Engineer: The target is the ribonuclease VapC from Betaproteobacteria: MAARSFIDTNVLVYAQASDAPTKQRAALAVLKRLYEGAEGVLSTQVLQEYCNVALKKLRLPAQQVRVQLDLYEQFEVIQVTPAIIRVGLDLHQTRSVSFYEALILASAQTAGCGVLFSEDLNTGEVIGGVRIVNPFADL

The starting design is an 85-residue minibinder: MREMTREEKILEAILLAARLALRALDKMDEAEEKGDEETFEEGKREFEEYMEALEEILDEHPEQYPFYRAFAEIHRYRFERFFKR

Predicted structure:
């Protein structure tokens, strides 16, 4: 059975972080490995959050963000559905996660991902059958 | 009229080459699905041209654009899959 790994927004943001080159290299290595293995999954929420950070905080021109989206859309992109939102509410209610973190987990769970790559949650923790891996933990 | 800096010109050239290389790959996907061999070969030539242009720029600045280096590597992998059956 093919492995599936969900990619959180912060991995996409660090792929652009020239001011944090060690984390940038780690993020890019994860993305390359997941693409080559056909394992990477992300959601429209991840893409929306990335665009907001890229435009508002990184102040990138839209032309550059379009090229970045072209790369990120090479992964499997799932839609955040009302069913995913309800799973996210359940996770938020029963776990110590913010609602938008719960939506990321809900998307990963619904997509059948065994792993979520994220800096924002505790590495090694398993929530809803999804193991959290922080690719930046040992940097 | 504001003049572009050298770094802005380099980045704009990278973005253009990257976009055109990606469009060539998309053309190859669509052509293969339709069995359109002429368009497929056109896309292959375009990809090789634009990807070589991108890689030449990146090689002149070997540590400065790691995202676009990864972009090039991922899209070379995608290109090679057309020929690995």
């Amino acid at each position: 059975m093919a492995a599936r790994s969900f990619i959180d927004t912060n991995v996409l943001v660090y792929a652009q972080a020239s001011d944090a080159p060690t984390k940038q290299r780690a993020a890019l290595a994860v993305l390359k490995r997941l693409y080559e293995g056909a394992e990477g999954v992300l959601s429209t929420q991840v893409l929306q959050e990335y665009c907001n950070v890229a435009l508002k905080k990184l102040r990138l021109p839209a032309q550059q963000v379009r090229v970045q989206l072209d790369l990120y859309e090479q992964f499997e992109v799932i839609q955040v559905t009302p069913a995913i939102i309800r799973v996210g509410l359940d996770l938020h209610q029963t776990r110590s996660v913010s609602f938008y973190e719960a939506l990321i987990l809900a998307s990963a769970q619904t997509a059948g991902c065994g792993v979520l790559f994220s800096e924002d949650l505790n590495t090694g923790e398993v929530i809803g059958g999804v193991r959290i891996v922080n690719p930046f933990a040992d940097l | 009229m504001r003049e572009m800096t050298r770094e802005e010109k380099i980045l704009e050239a990278i973005l253009l080459a990257a976009r055109l290389a990606l469009r060539a790959l998309d053309k190859m996907d669509e052509a293969e699905e339709k069995g359109d061999e002429e368009t497929f070969e056109e896309g292959k030539r375009e990809f090789e041209e634009y990807m070589e242009a991108l890689e030449e720029i990146l090689d002149e600045h070997p540590e400065q654009y790691p995202f676009y280096r990864a972009f090039a590597e991922i899209h070379r992998y995608r290109f090679e899959r057309f020929f690995k059956r």

Where do they meet?

Analyst: On a mostly helical site, where the target's L28, Y35, V67 and L71 offer nonpolar surface alongside its polar K32, E36 and Q74. Binder helix 3 makes most of the contacts, helped by L15 and L22 on helix 1. All structures and binding outcomes here are computed predictions, not measurements.

Engineer: What happens with Y77->R and R78->E, on helix 3?

Analyst: Computed binding goes down sharply. Binder Y77 lies against target Y35 and E36 and hydrogen-bonds to the E36 backbone. Arginine forms a salt bridge with E36, but leaves Y35 and brings positive charge near target K32. At binder position 78, glutamate keeps contact with target Y35 but loses the hydrogen bond to target Q74. Either edit could be responsible.

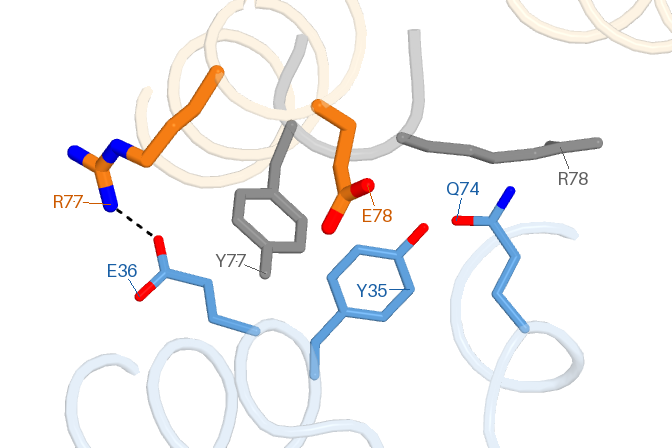
Y77->R and R78->E, with old side chains in gray, new ones in orange, and target Y35, E36 and Q74 in blue. Throughout, dashed lines are the polar contacts of just the one model drawn; the discussion ignores those that don't recur across predictions.

Engineer: And L15->S on helix 1, with Y77->K?

Analyst: That variant is predicted to bind more weakly than the start. Binder L15 rests on target Q64 and V67, which the small serine hardly reaches. Lysine pairs with target E36 but gives up the backbone hydrogen bond and the contact with target Y35. The salt bridge apparently cannot repay the combined losses.

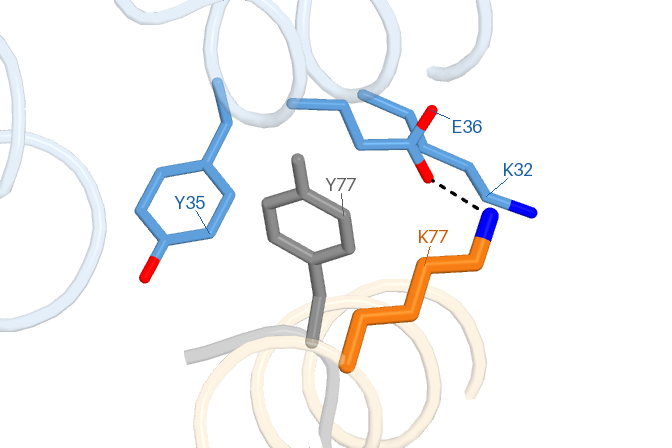
Y77->K beside target K32, Y35 and E36.

Engineer: How about H75->S and R78->V, both on helix 3?

Analyst: The pair underperforms the start in silico. Binder H75 only grazes target L71 and Q74, and serine makes no lasting contact. Valine still meets target Y35 but cannot replace arginine's hydrogen bond to Q74. Contacts with target A15, Q24 and L28 also disappear, suggesting that the helix sits less snugly.

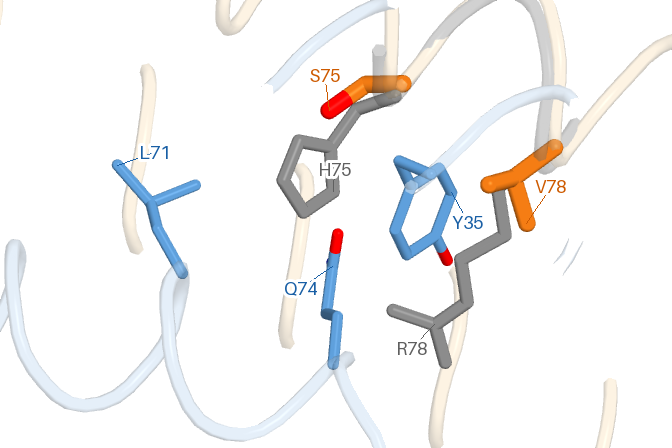
H75->S and R78->V with target Y35, L71 and Q74.

Engineer: What do Y68->N and I74->Y do on that helix?

Analyst: They make the design much less likely to bind, by the model. In the start, binder Y68 skims target Q64, V67 and Q68, while I74 nestles among target K32, Y35 and L71. The variant cannot be placed reliably on the target, so there are no new contacts to explain the drop.

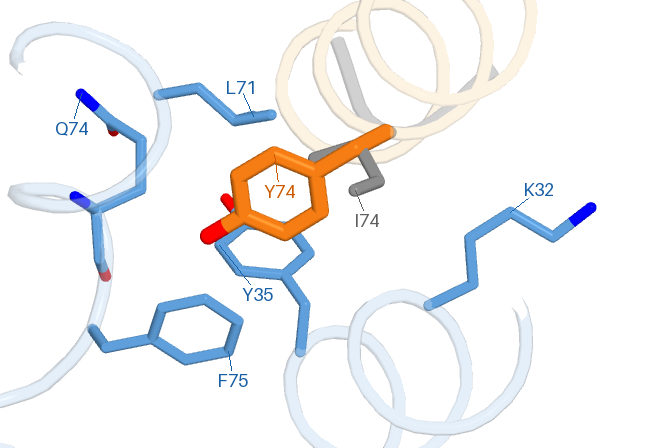
I74->Y, with the variant laid onto the earlier design's pose, near target K32, Y35 and L71.

Engineer: What about F67->E with R78->W?

Analyst: Predicted binding is far weaker, and the binder's placement is again uncertain. Binder F67, early in helix 3, sits among target A15, Q16, Q68, L71 and Y72. Burying a charge there would plausibly be costly, but the variant also removes the arginine that bonds to target Q74, so the effects cannot be separated.

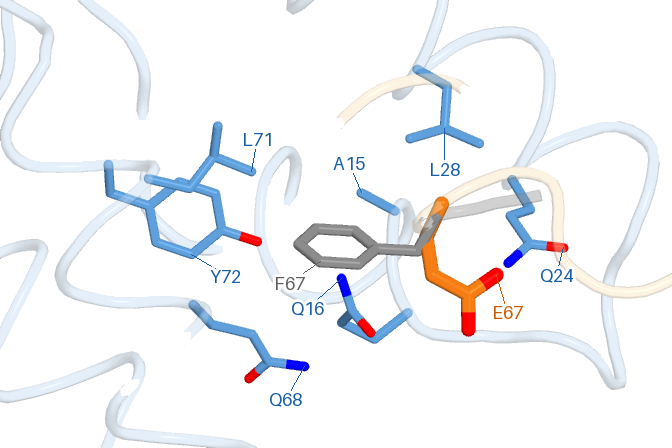
F67->E among target A15, Q16, Q68, L71 and Y72.

Engineer: On helix 1, what comes of L15->R and L22->F?

Analyst: They are predicted to destabilize the complex greatly, so the start remains the best design so far. Arginine keeps target V67 but loses Q64, and binder position 22 shifts from target D70 to Q74. Elsewhere, binder E12 gains a hydrogen bond to target Q63, while helix 3 trades contacts. The larger side chains may push the binder into a poorer position.

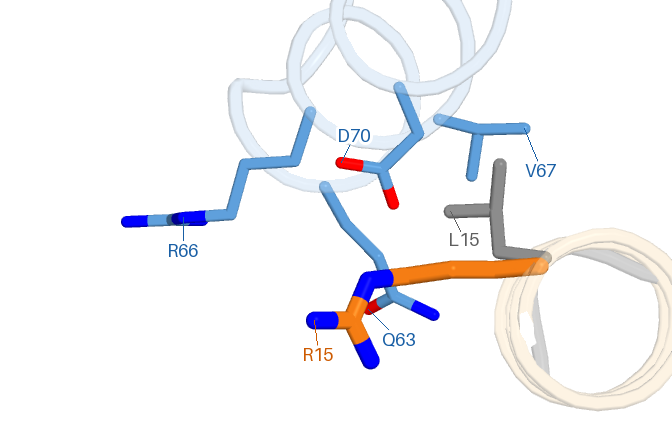
L15->R, with the old binder laid onto the new pose, near target Q63, R66, V67 and D70.

Engineer: And Y77->I alone?

Analyst: It is predicted to bind more tightly and becomes the best design so far. Isoleucine covers target Y35 and E36 as tyrosine does, though without the backbone hydrogen bond. A turn along the helix, binder R81 now leans on target Y35 and bonds to its backbone. A compact nonpolar side chain may leave R81 room to settle. I77 is carried forward.

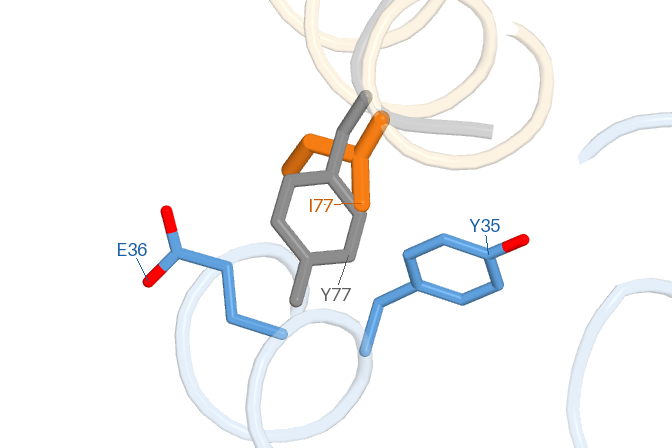
Y77->I against target Y35 and E36.

Engineer: From there, what do I74->L and R78->M give?

Analyst: Computed binding falls steeply. Leucine keeps target K32 and Y35 but misses target L71. Methionine lies against Y35 instead of bonding to target Q74, and binder R81 loses its hydrogen bonds to Y35. Losing these polar links probably matters, though neither edit is isolated.

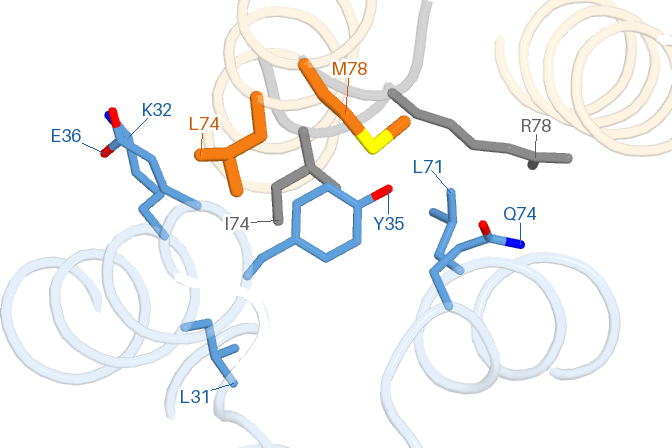
I74->L and R78->M with target K32, Y35, L71 and Q74.

Engineer: How does F71->L fare with I74->Y?

Analyst: It underperforms the best design so far in silico. Binder F71, midway along helix 3, spans target V67 and L71, and leucine retains only the latter. The tyrosine keeps isoleucine's partners, adds target L31 and bonds to the backbone of target L28. However, binder H75 loses target L71 and Q74, and I77 loses target Y35, so local gains may come at the neighbors' expense.

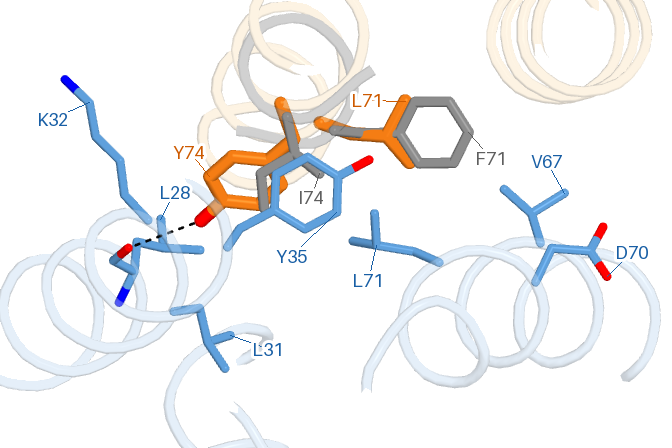
F71->L and I74->Y with target L28, L31, K32, Y35, V67 and L71.

Engineer: What does R78->T do by itself?

Analyst: The variant is predicted to bind far more weakly. Threonine hydrogen-bonds to target Y35, while arginine's bond to target Q74 is gone. This edit isolates position 78, and it suggests that arginine's long reach to Q74, perhaps with its charge, supplies something a short polar side chain cannot.

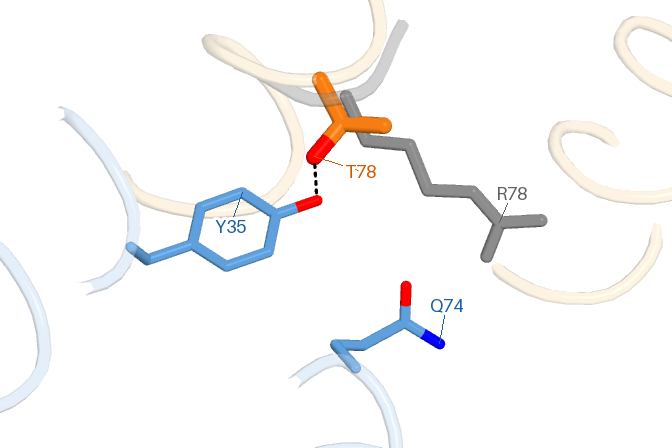
R78->T with target Y35 and Q74.

Engineer: And Y68->F?

Analyst: Computed binding is essentially unchanged, and Y68 stays. The tyrosine rests on target V67, whereas phenylalanine only brushes it. Neither that closer contact nor the hydroxyl seems to contribute much in this design.

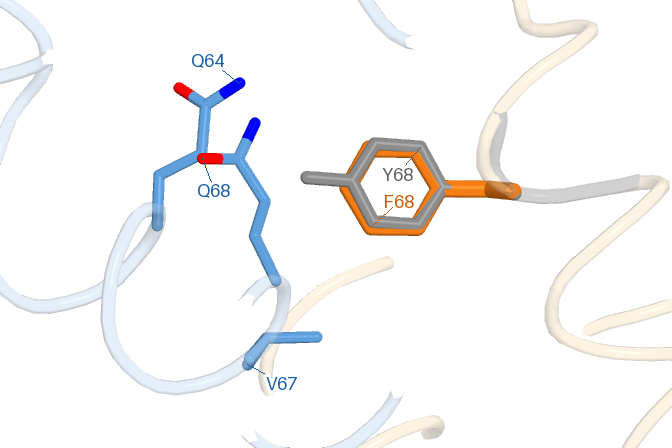
Y68->F near target Q64, V67 and Q68.

Engineer: What about F71->V?

Analyst: It is about as likely to bind, by the model, so F71 stays. Valine holds target L71 but loses V67. Binder H75 also loses its packing, while L22 picks up target Q74 and R78 picks up target Y35. These shifts may cancel, and the aromatic ring appears dispensable.

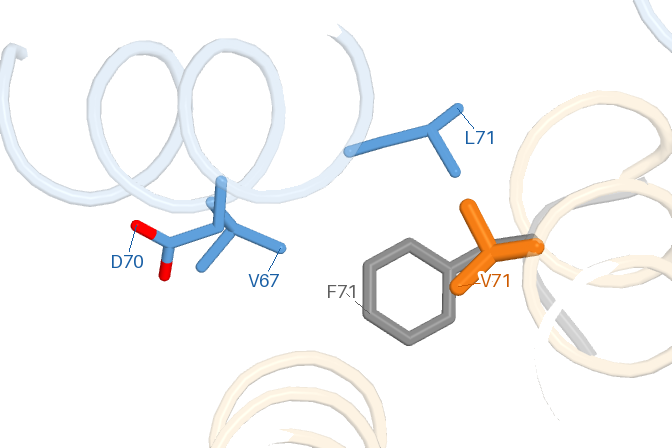
F71->V near target V67, D70 and L71.

Engineer: What follows from E73->K on helix 3?

Analyst: It is predicted to destabilize the complex. Binder E73 forms a salt bridge with target K32, which lysine scarcely contacts. Replacing attraction with like charges is the likely cause, and binder R78 also loses its bond to target Q74.

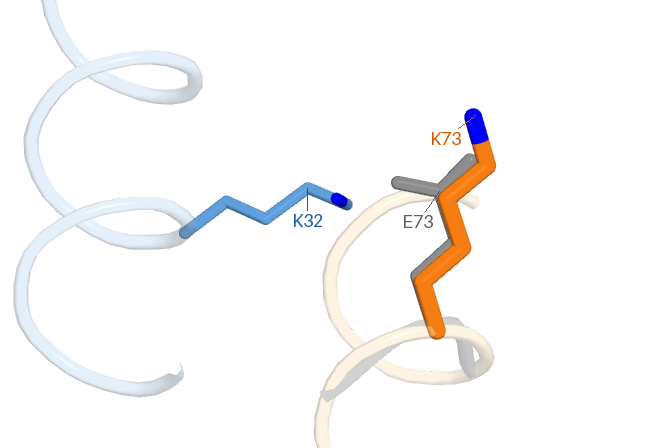
E73->K beside target K32.

Engineer: How do A70->F and H75->Q turn out?

Analyst: Computed binding goes up, and both edits are carried forward. Binder A70, on helix 3, reaches only target L28, whereas phenylalanine extends across target L28, L31, K32 and L71. Glutamine trades histidine's packing against target L71 and Q74 for a hydrogen bond to Q74. Although binder F67 and I74 let go of target L71, the buried ring, the new bond or both could explain the gain.

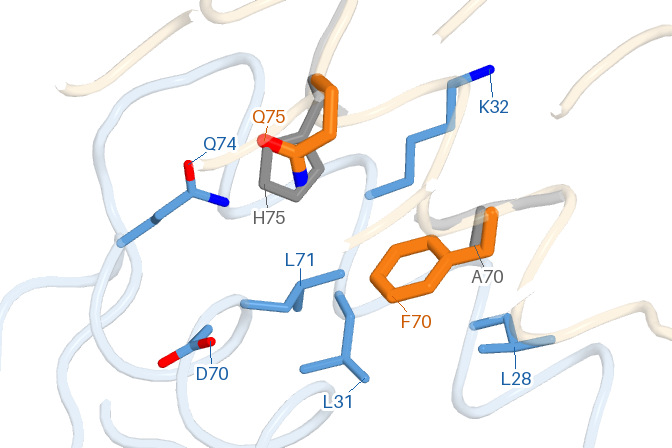
A70->F and H75->Q with target L28, L31, K32, L71 and Q74.

Engineer: And F71->Y with R78->F?

Analyst: That variant is less likely to bind than the best design so far, by the model. Tyrosine keeps the contacts with target V67 and L71. Phenylalanine at 78 hardly meets target Q74, which arginine both lies against and bonds to. Binder Q75 and R81 also lose hydrogen bonds, to target Q74 and Y35 respectively. That fits the earlier sensitivity at 78, though the tyrosine could contribute.

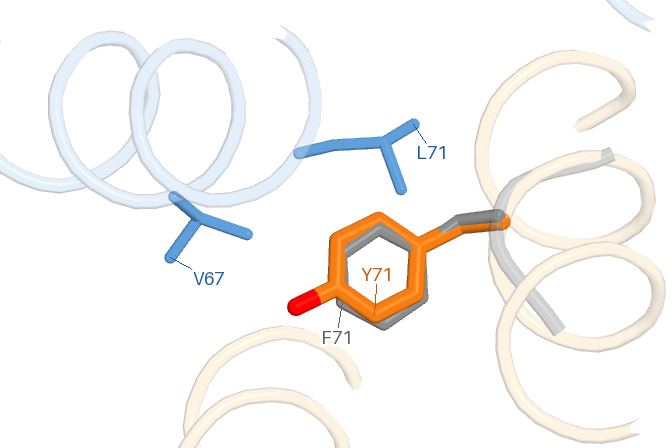
F71->Y against target V67 and L71.

Engineer: What happens with L22->I and E73->D?

Analyst: The pair outperforms the best design so far in silico and is kept. Isoleucine sits against target D70, as leucine does. The shorter aspartate preserves the salt bridge to target K32 and also presses against that residue. A closer fit may help, but the contacts change too little to say which edit matters.

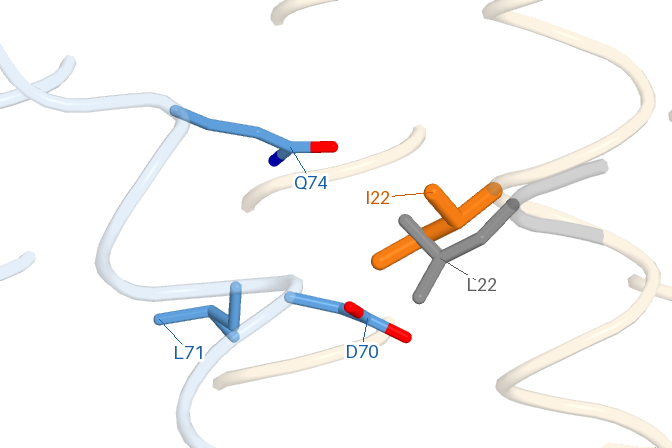
L22->I near target D70, L71 and Q74.

Engineer: Which design is best overall?

Analyst: The one carrying L22->I, A70->F, E73->D, H75->Q and Y77->I: MREMTREEKILEAILLAARLAIRALDKMDEAEEKGDEETFEEGKREFEEYMEALEEILDEHPEQYPFYRFFADIQRIRFERFFKR

It is predicted to bind far more tightly than the start, with a confidently modelled interface.

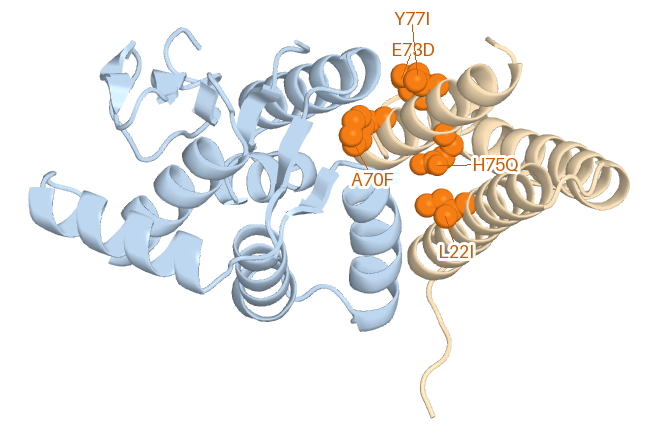
The final complex, with the target in pale blue, the binder in pale orange and side chains that differ from the start as orange spheres.

Engineer: So what does this target want from a binder?

Analyst: The predictions favor a helix that combines nonpolar packing with specific polar partners. Binder F67 sits against target Q16, Q68 and Y72, and F70 covers the patch around target L28, L31 and L71. Isoleucines at 74 and 77 lie against target Y35, while helix 1 adds aliphatic side chains at 15 and 22. The favored polar residues are an acid at 73 for target K32, glutamine at 75 and arginine at 78 for target Q74, and arginine at 81 for target Y35. The gains from F70 with Q75, and from I22 with D73, are supported only as pairs.

Binder position 68 tolerates phenylalanine, and 71 tolerates valine. The clearest things to avoid are a positive charge at 73 and the loss of R78, since every variant replacing it has weaker predicted binding. Paired edits also caution, less directly, against a charge at 67, a basic residue at 77, and replacing L15 or I74.